# VH and VL substitutions against a Halothiobacillus NYN domain-containing protein

The target is the NYN domain-containing protein from Halothiobacillus, and the binder is an antibody Fv.

Target sequence: MIVQAVWVDLAALFDFQPDDKLVLFPDALDAFEQWRALELKVVGITADVRRYGSRLSSVFDETFVVIDRPLPQWRQMETWLDLAQEMAVSPEQIVFITSTPMLMSFARRAGLRTVGVLRDPHTMAVLDGYWVDSLTDIDWQDPRFFE

Starting design, each chain numbered sequentially: VH: EVQLVQSGAEVKKPGASVKVSCKASGYTFTSRRIYWVRQAPGQGLEWIGEIVPLSGRTNFNEKFKSRATLTVDTSTSTAYLELSSLRSEDTAVYYCARTGGSGYWGQGTLVTVSS VL: DIQMTQSPSSLSASVGDRVTITCKASQNIGLWLAWFQQKPGKAPKGLIRSASYLESGVPSRFSGSGSGTDFTLTISSLQPEDFATYYCQQLSNRPYTFGQGTKVEIK

In silico complex, binder last:
Amino acid sequence: MIVQAVWVDLAALFDFQPDDKLVLFPDALDAFEQWRALELKVVGITADVRRYGSRLSSVFDETFVVIDRPLPQWRQMETWLDLAQEMAVSPEQIVFITSTPMLMSFARRAGLRTVGVLRDPHTMAVLDGYWVDSLTDIDWQDPRFFE
Amino acid sequence: EVQLVQSGAEVKKPGASVKVSCKASGYTFTSRRIYWVRQAPGQGLEWIGEIVPLSGRTNFNEKFKSRATLTVDTSTSTAYLELSSLRSEDTAVYYCARTGGSGYWGQGTLVTVSS
Amino acid sequence: DIQMTQSPSSLSASVGDRVTITCKASQNIGLWLAWFQQKPGKAPKGLIRSASYLESGVPSRFSGSGSGTDFTLTISSLQPEDFATYYCQQLSNRPYTFGQGTKVEIK
Repeated sequence: MIVQAVWVDLAALFDFQPDDKLVLFPDALDAFEQWRALELKVVGITADVRRYGSRLSSVFDETFVVIDRPLPQWRQMETWLDLAQEMAVSPEQIVFITSTPMLMSFARRAGLRTVGVLRDPHTMAVLDGYWVDSLTDIDWQDPRFFE
Repeated sequence: EVQLVQSGAEVKKPGASVKVSCKASGYTFTSRRIYWVRQAPGQGLEWIGEIVPLSGRTNFNEKFKSRATLTVDTSTSTAYLELSSLRSEDTAVYYCARTGGSGYWGQGTLVTVSS
Repeated sequence: DIQMTQSPSSLSASVGDRVTITCKASQNIGLWLAWFQQKPGKAPKGLIRSASYLESGVPSRFSGSGSGTDFTLTISSLQPEDFATYYCQQLSNRPYTFGQGTKVEIK
């Protein structure tokens, strides 16, 4: 399989509830273990790691790498390309997973493979590309979804 | 509160086996991997292997693969390390650690191998 | 196996000093590096994950930097409770190897 890494938007893993409680989506831990069983390098990306507090350390082990860059930087192709180079992977070896169509678009323009996960009912207006209802629905044994 | 409580110190002769237990509490036992690490007296840390409690899947440092067995009992939330064909260089403190949060190590189990 | 080499093996320092410990990997490990502190008779305690992110409850005088093969742990103003042995660990490829340790002692 050409894919070597999963980069996941932390907002696809954690649900921000109305009372400011932060809850892990039910599929997140199972998905992480699946990615590790596939020997994928796992990177969580965010625009503000402070939103997650100690929850990242309490939930994901140290093989889950976290990258925090201000939101304007994720709009720039160079951010994605420079991070890929720093981690010794090429963009086409990365699957980026997000619940945010705009972030998906930025990653795709940088040459990353992309998967959307449906988390927000307001995201239903127009969906382009490959989208799943759960992180565990991704078929990693069919490379045509990623090539 | 997350706790990992290990079995007590052991004294063994060369060629014997030892089984160290690690009882977990304060979290869903099947949700996180368990790492095993050892430290010889006055020496550094050495990663032995890991186990996924839900599936029983293991990965080992090749150095230990032929002699080490990692198991879990999910009904008691307990992980086990068994190390066979003991040698004097296996004298060490053995730690279990839950992945995901740096403060979740067992207290350590001293295993002394001497003739 | 990926070898992790720490420098120095030991150092003597005074309270208030800036302390720098380095860790070199035998191959590129990206950002898959953690730092641990260990006091005598105790289990290790994690300080930093992902090369630079402080674990919860770790004082801000601790910082980490680096990527690829060269990593640094810095203590900006050493405190009495910081006299310990420090280890790096790579988490890129199994086995997840540790550096040999750096002992920080009172001068």

Every structure and outcome here is computed: a structure prediction model's view of the interface, not a laboratory assay, decides how each mutant is judged.

## VH p.Ser55Arg / VL p.Leu31Phe

Problem: The template, meaning the best design so far, is here the starting design. VH Ser55 (CDR-H2) has no steady target contact, while VL Leu31 (CDR-L1) packs against target Val65 and Ile67. What happens when the first becomes arginine and the second phenylalanine?

Solution: The double mutant is predicted to be beneficial and becomes the template. Phe31 keeps Val65 and Ile67 and adds Leu83, Glu86 and Met87, probably because a larger aromatic ring covers more of this largely hydrophobic patch. Arg55 still has no steady contact, though the pair was not separated.

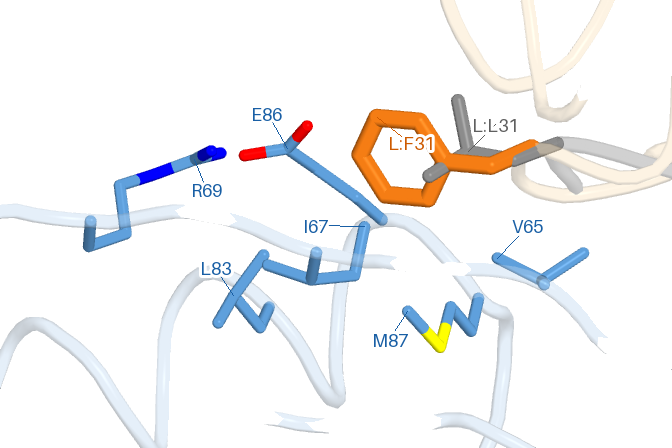
VL p.Leu31Phe beside target Val65, Ile67, Leu83, Glu86 and Met87, with the old side chain gray, the new one orange and the target's residues blue. Here and below, any dashes link polar atoms that lie close in one sampled model; the discussion ignores those that don't recur across predictions.

## VH p.Arg32Gly / p.Thr99Asn

Problem: VH Arg32 (CDR-H1) hydrogen-bonds to the backbone of target Ser58 and packs on Val59. VH Thr99 (CDR-H3) packs on Asp61. Does the template gain from glycine at 32 and asparagine at 99?

Solution: This mutant is expected to be a much weaker binder, so the template stands. The model settles on no reliable placement, leaving no new contacts to read. Glycine has no side chain to replace Arg32's contacts, but whether that causes the drop is unresolved.

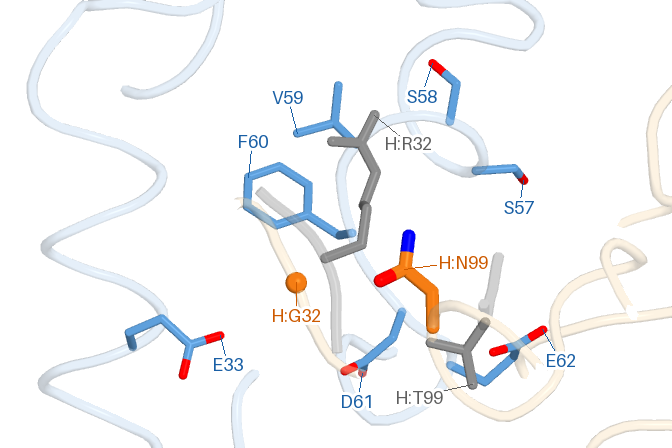
VH p.Thr99Asn and p.Arg32Gly, laid onto the earlier design's pose, near target Ser57, Ser58, Val59 and Asp61.

## VH p.Arg32Gly / p.Arg33Tyr

Problem: Arg32 again becomes glycine, giving up the same contacts with Ser58 and Val59. Its CDR-H1 neighbor Arg33 forms a salt bridge with target Glu33 and packs on Arg36, a residue of like charge. Can tyrosine at 33 make this combination work?

Solution: The modelled interface deteriorates sharply, and the template is kept. With the binding pose uncertain, the contacts cannot explain the result or divide the blame between the two substitutions.

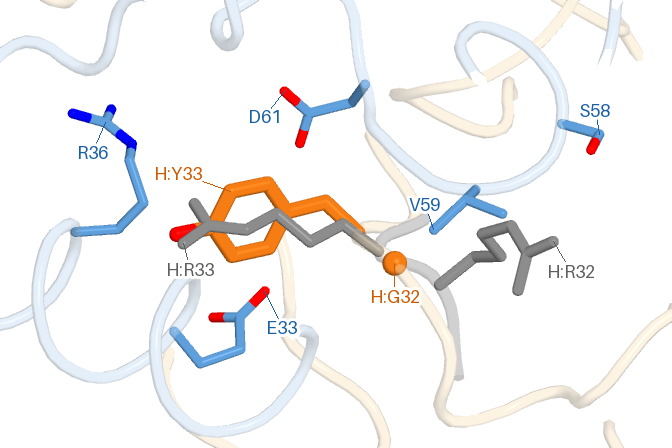
VH p.Arg33Tyr and p.Arg32Gly, laid onto the earlier design's pose, near target Glu33, Arg36, Ser58 and Val59.

## VH p.Ser31Asp / p.Arg33Tyr / p.Thr99Asn

Problem: Here Arg32 stays. In CDR-H1, Ser31 only grazes target Leu29, and Arg33 pairs with Glu33 while lying near Arg36. In CDR-H3, Thr99 packs on Asp61. How does the template respond to aspartate, tyrosine and asparagine at these positions?

Solution: The triple mutant ranks better and becomes the template. Asp31 packs on Leu29. Tyr33 hydrogen-bonds to Glu33 and packs on Arg36, while Asn99 adds a hydrogen bond to the backbone of Ser57 and keeps Asp61. Elsewhere, VH Tyr35 bonds to Asp61, VH Glu50 pairs with Arg36, and the backbone of VH Ser102 bonds to Glu62. One plausible reason is that Tyr33 relieves the like charge near Arg36 yet still engages Glu33; the three effects are not isolated.

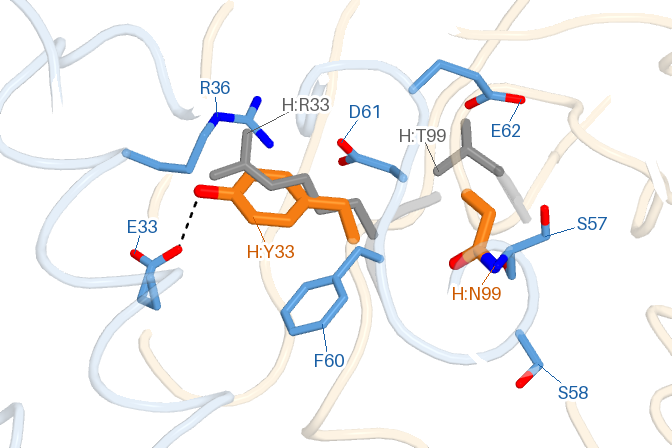
VH p.Arg33Tyr and p.Thr99Asn near target Glu33, Arg36, Ser57 and Asp61.

## VH p.Asn99Arg / VL p.Tyr53Leu

Problem: VH Asn99 now bonds to the Ser57 backbone and packs on Asp61. VL Tyr53 (CDR-L2) packs on target Val49 and Leu56 and hydrogen-bonds to the backbone of Gly53. Is there a net effect when arginine and leucine take over?

Solution: The mutant is predicted to be neutral, and the template is retained. Arg99 keeps Asp61 but loses the Ser57 bond; Leu53 packs on Val66 instead. VH Val52 leaves Glu33, and VH Ser102 loses its bonds to Glu62. Arginine's charge near Asp61 may offset some of these losses, but that is only an inference.

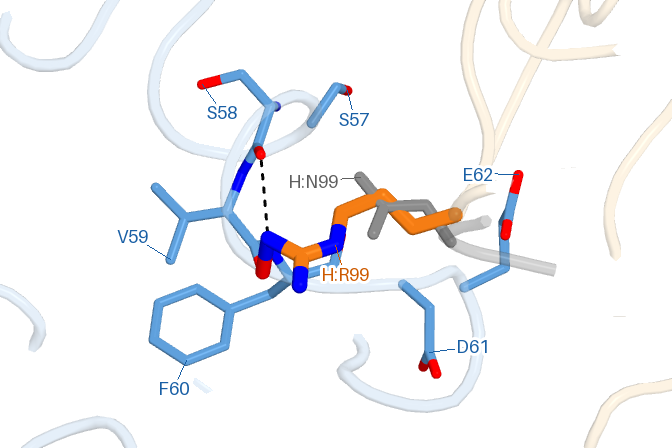
VH p.Asn99Arg near target Ser57, Ser58, Asp61 and Glu62.

## VL p.Ala34Lys / p.Arg49Tyr

Problem: VL Ala34 (CDR-L1) makes only marginal contact with target Glu62. VL Arg49, a framework residue, hydrogen-bonds to the backbone of Phe60, Asp61 and Phe64 and packs on Glu62. What follows from lysine at 34 and tyrosine at 49?

Solution: The pair is predicted to be strongly deleterious; the template does not change. No dependable pose emerges. Losing Arg49's positive charge beside Asp61 and Glu62 is a likely contributor, although Lys34 came with it.

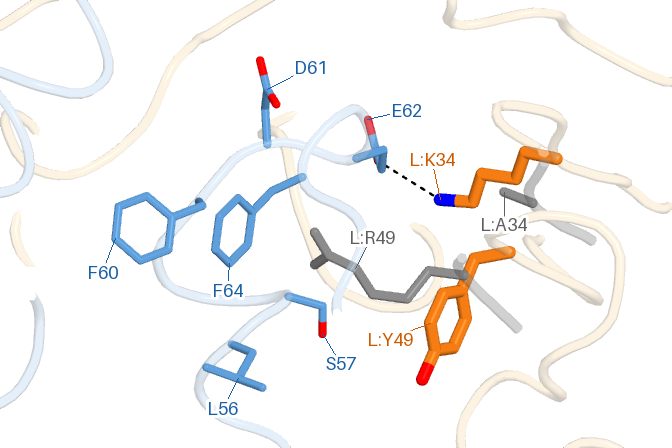
VL p.Arg49Tyr and p.Ala34Lys near target Phe60, Asp61, Glu62 and Phe64.

## VH p.Arg57Asp / VL p.Leu91His / p.Asn93Ala

Problem: VH Arg57 (CDR-H2) forms a salt bridge with target Glu33 and packs on Ala37. In CDR-L3, VL Leu91 packs on Glu62 and Thr63, and Asn93 lies at the edge of contact with Lys41. Can the template absorb aspartate, histidine and alanine here?

Solution: Binding is predicted to be severely impaired, and the template carries on unchanged. The mutant's contacts cannot be trusted. Reversing the charge at 57 should set Asp57 against Glu33, a reasonable suspect, but the other two substitutions remain possible contributors.

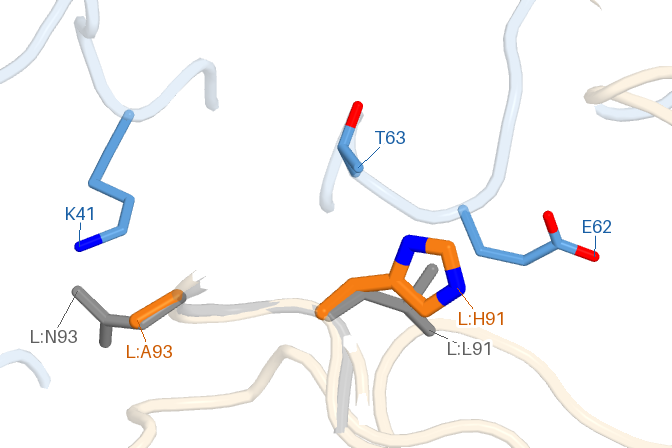
VL p.Leu91His and p.Asn93Ala, laid onto the earlier design's pose, near target Lys41, Glu62 and Thr63.

## VH p.Asn99Arg / VL p.Arg94Tyr

Problem: Arginine returns at VH 99, again replacing the asparagine that touches Ser57 and Asp61. This time its partner is VL Arg94 (CDR-L3), which forms a salt bridge with target Glu39 but sits near the like-charged Arg36. Does tyrosine at 94 help?

Solution: The mutant ranks far worse, so the template remains. Arg99 still packs on Asp61, and Tyr94 bonds to Arg36 but gives up the Glu39 salt bridge. VH Gly101 gains a backbone bond with Ser57, whereas Tyr35, Arg98 and Ser102 of VH lose bonds to Asp61, Ser58 and Glu62. Because Asn99Arg was neutral alongside Tyr53Leu, the lost charge pair at 94 is the likelier cause, though not a proven one.

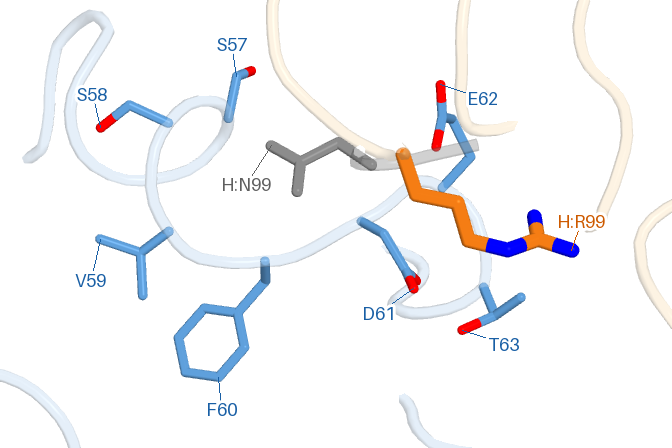
VH p.Asn99Arg near target Ser57, Ser58, Asp61 and Glu62.

## VH p.Tyr33His / p.Tyr104Val / VL p.Tyr96Leu

Problem: VH Tyr33 bonds to target Glu33 and packs on Arg36. VH Tyr104 (CDR-H3) has no steady target contact. VL Tyr96 (CDR-L3) bonds to Arg36 and packs on Thr63. What do histidine, valine and leucine do in their place?

Solution: The triple mutant is expected to be a far weaker binder, and the template is not replaced. Its pose is too uncertain to interpret. Leucine cannot make Tyr96's hydrogen bond to Arg36, which may contribute, but three changes are entangled.

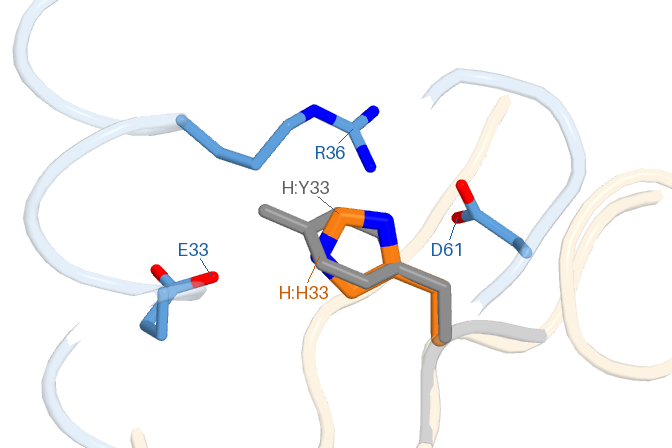
VH p.Tyr33His, laid onto the earlier design's pose, near target Glu33, Arg36 and Asp61.

## VL p.Asn28Tyr / p.Phe31Trp / p.Asn93Leu

Problem: In CDR-L1, VL Asn28 hydrogen-bonds to the backbone of target Glu86 and packs on Ala88, while Phe31 covers Val65, Ile67, Leu83, Glu86 and Met87. Asn93 (CDR-L3) just reaches Lys41. Would tyrosine, tryptophan and leucine extend this surface?

Solution: The modelled interface deteriorates badly, leaving the template as it was. No contacts can be assigned with confidence. The bulkier side chains at 28 and 31 may not fit the space available, an inference that the combined test cannot confirm.

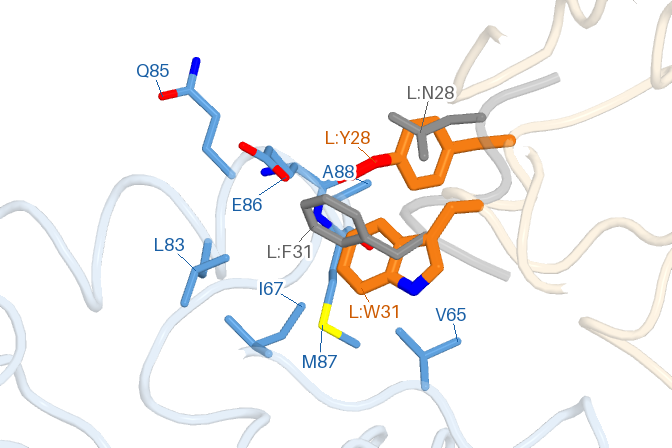
VL p.Phe31Trp and p.Asn28Tyr near target Val65, Ile67, Leu83, Glu86 and Ala88.

## VH p.Tyr33His / VL p.Arg49Ser

Problem: Histidine is tried again at VH 33, where tyrosine contacts Glu33 and Arg36. Now it comes with serine at framework position VL 49, where arginine bonds to the backbone of Phe60, Asp61 and Phe64. Is this pairing tolerated?

Solution: It is predicted to be highly deleterious, and the template holds. Again the model offers no reliable arrangement. Serine is small and uncharged, so it probably cannot replace Arg49's reach or its charge near Asp61 and Glu62; His33 may also contribute.

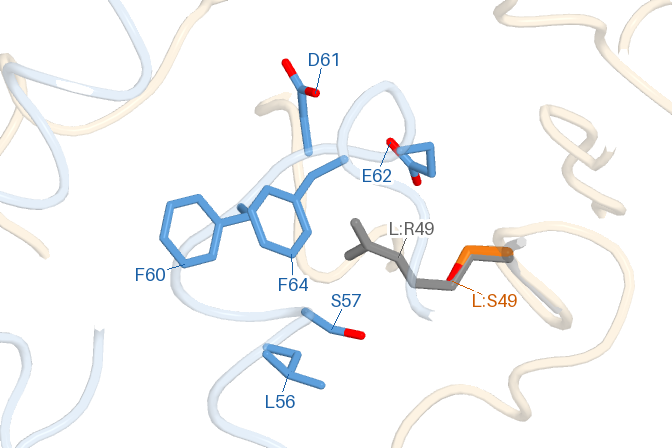
VL p.Arg49Ser, laid onto the earlier design's pose, near target Phe60, Asp61, Glu62 and Phe64.

## VH p.Asp31Thr / p.Gly100Asp

Problem: VH Asp31 (CDR-H1) packs on target Leu29. VH Gly100 (CDR-H3) uses its backbone to hydrogen-bond to Glu62. How does the template fare with threonine and aspartate instead?

Solution: The double mutant ranks much worse, and the template is carried forward intact. Its contacts are unresolved. Asp100 brings negative charge close to Glu62, so repulsion is a fair guess, but Asp31Thr is not excluded as a cause.

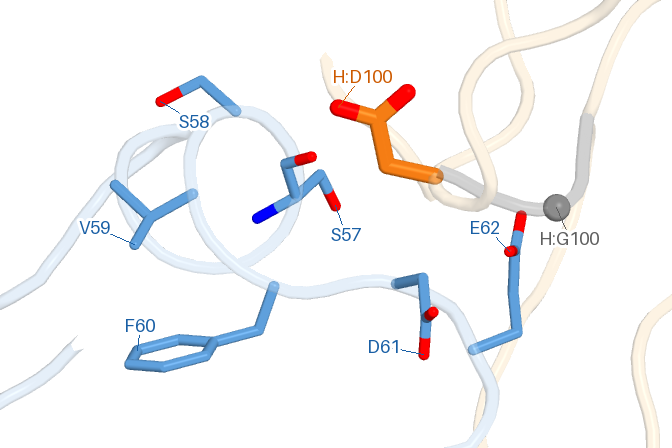
VH p.Gly100Asp, laid onto the earlier design's pose, near target Ser57, Ser58, Asp61 and Glu62.

## VL p.Glu55Gln / p.Arg94Leu

Problem: VL Glu55 (CDR-L2) hydrogen-bonds to target Ser57 but lies near the like-charged Glu62. VL Arg94 keeps its salt bridge with Glu39. What if both charges go, leaving glutamine and leucine?

Solution: Binding is predicted to suffer greatly, so the template stays in place. Neither new side chain holds a steady target contact, and VH Arg98 loses its bond to the Ser58 backbone. Leucine cannot pair with Glu39, which probably matters, as it may have with Tyr94; Gln55's share is unknown.

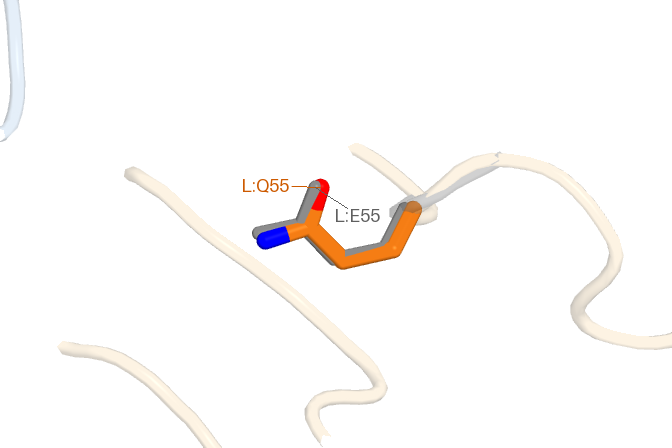
VL p.Glu55Gln, with the old binder laid onto the new pose and no target residue close enough to be drawn.

## VH p.Arg32Gly / p.Val52Thr

Problem: Glycine returns at VH 32, now in a template carrying Asp31, Tyr33 and Asn99. Arg32 bonds to the backbone of target Ser58 and Val59 and packs on Val59. VH Val52 (CDR-H2) packs on Glu33 and becomes threonine. Does the new setting alter the result?

Solution: The mutant is predicted to improve binding and becomes the template. Gly32 merely grazes Val59, while Thr52 keeps its packing on Glu33. VH Tyr33 now also packs on Phe32, and VH Arg55 forms a salt bridge with Asp30, although VH Glu50 comes near the like-charged Asp61. The new charge pair at Arg55 may help compensate for Arg32's lost contacts; the two substitutions are not separated.

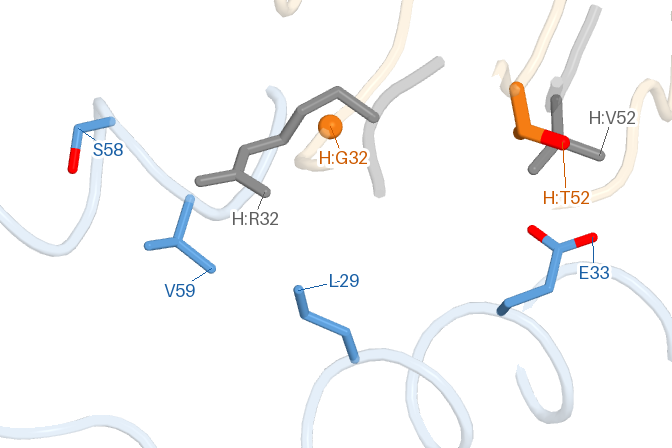
VH p.Arg32Gly and p.Val52Thr near target Leu29, Glu33, Ser58 and Val59.

## The final design

This last mutant is the best design overall, and it ranks far better than the starting design in the computed comparison.

Final design: VH: EVQLVQSGAEVKKPGASVKVSCKASGYTFTDGYIYWVRQAPGQGLEWIGEITPLRGRTNFNEKFKSRATLTVDTSTSTAYLELSSLRSEDTAVYYCARNGGSGYWGQGTLVTVSS VL: DIQMTQSPSSLSASVGDRVTITCKASQNIGFWLAWFQQKPGKAPKGLIRSASYLESGVPSRFSGSGSGTDFTLTISSLQPEDFATYYCQQLSNRPYTFGQGTKVEIK

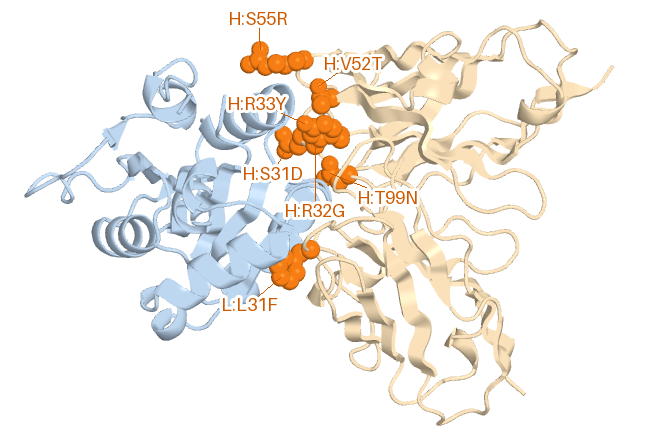
The whole final complex, with the target pale blue, the binder pale orange and the side chains that differ from the start shown as orange spheres.

## What this target wants from a binder

On the light chain, the predictions favor an aromatic residue at 31 over the target's Val65, Ile67, Leu83 and Met87. Phenylalanine does well; tryptophan fails, but only in company with other changes. Trp32 packs on the neighboring surface and was never varied. Arginine is favored at 49, near Asp61 and Glu62, and at 94, opposite Glu39: both replacements tried at each position rank far worse, always alongside another substitution.

On the heavy chain, tyrosine suits position 33, between Glu33 and Arg36, whereas histidine fails in both combinations tested. Arg57 and Arg55 offer positive charge to Glu33 and Asp30. Position 99 accepts a polar asparagine, and arginine there depends on its partner change. Glycine at 32 fails in the original setting but is accepted in the later one, so a substitution should be judged in its context.

The predictions advise against adding negative charge near Glu33 or Glu62, removing the light-chain arginines, or enlarging several CDR-L1 side chains at once. Since most substitutions were tested together, these remain leads to separate one by one, not settled rules.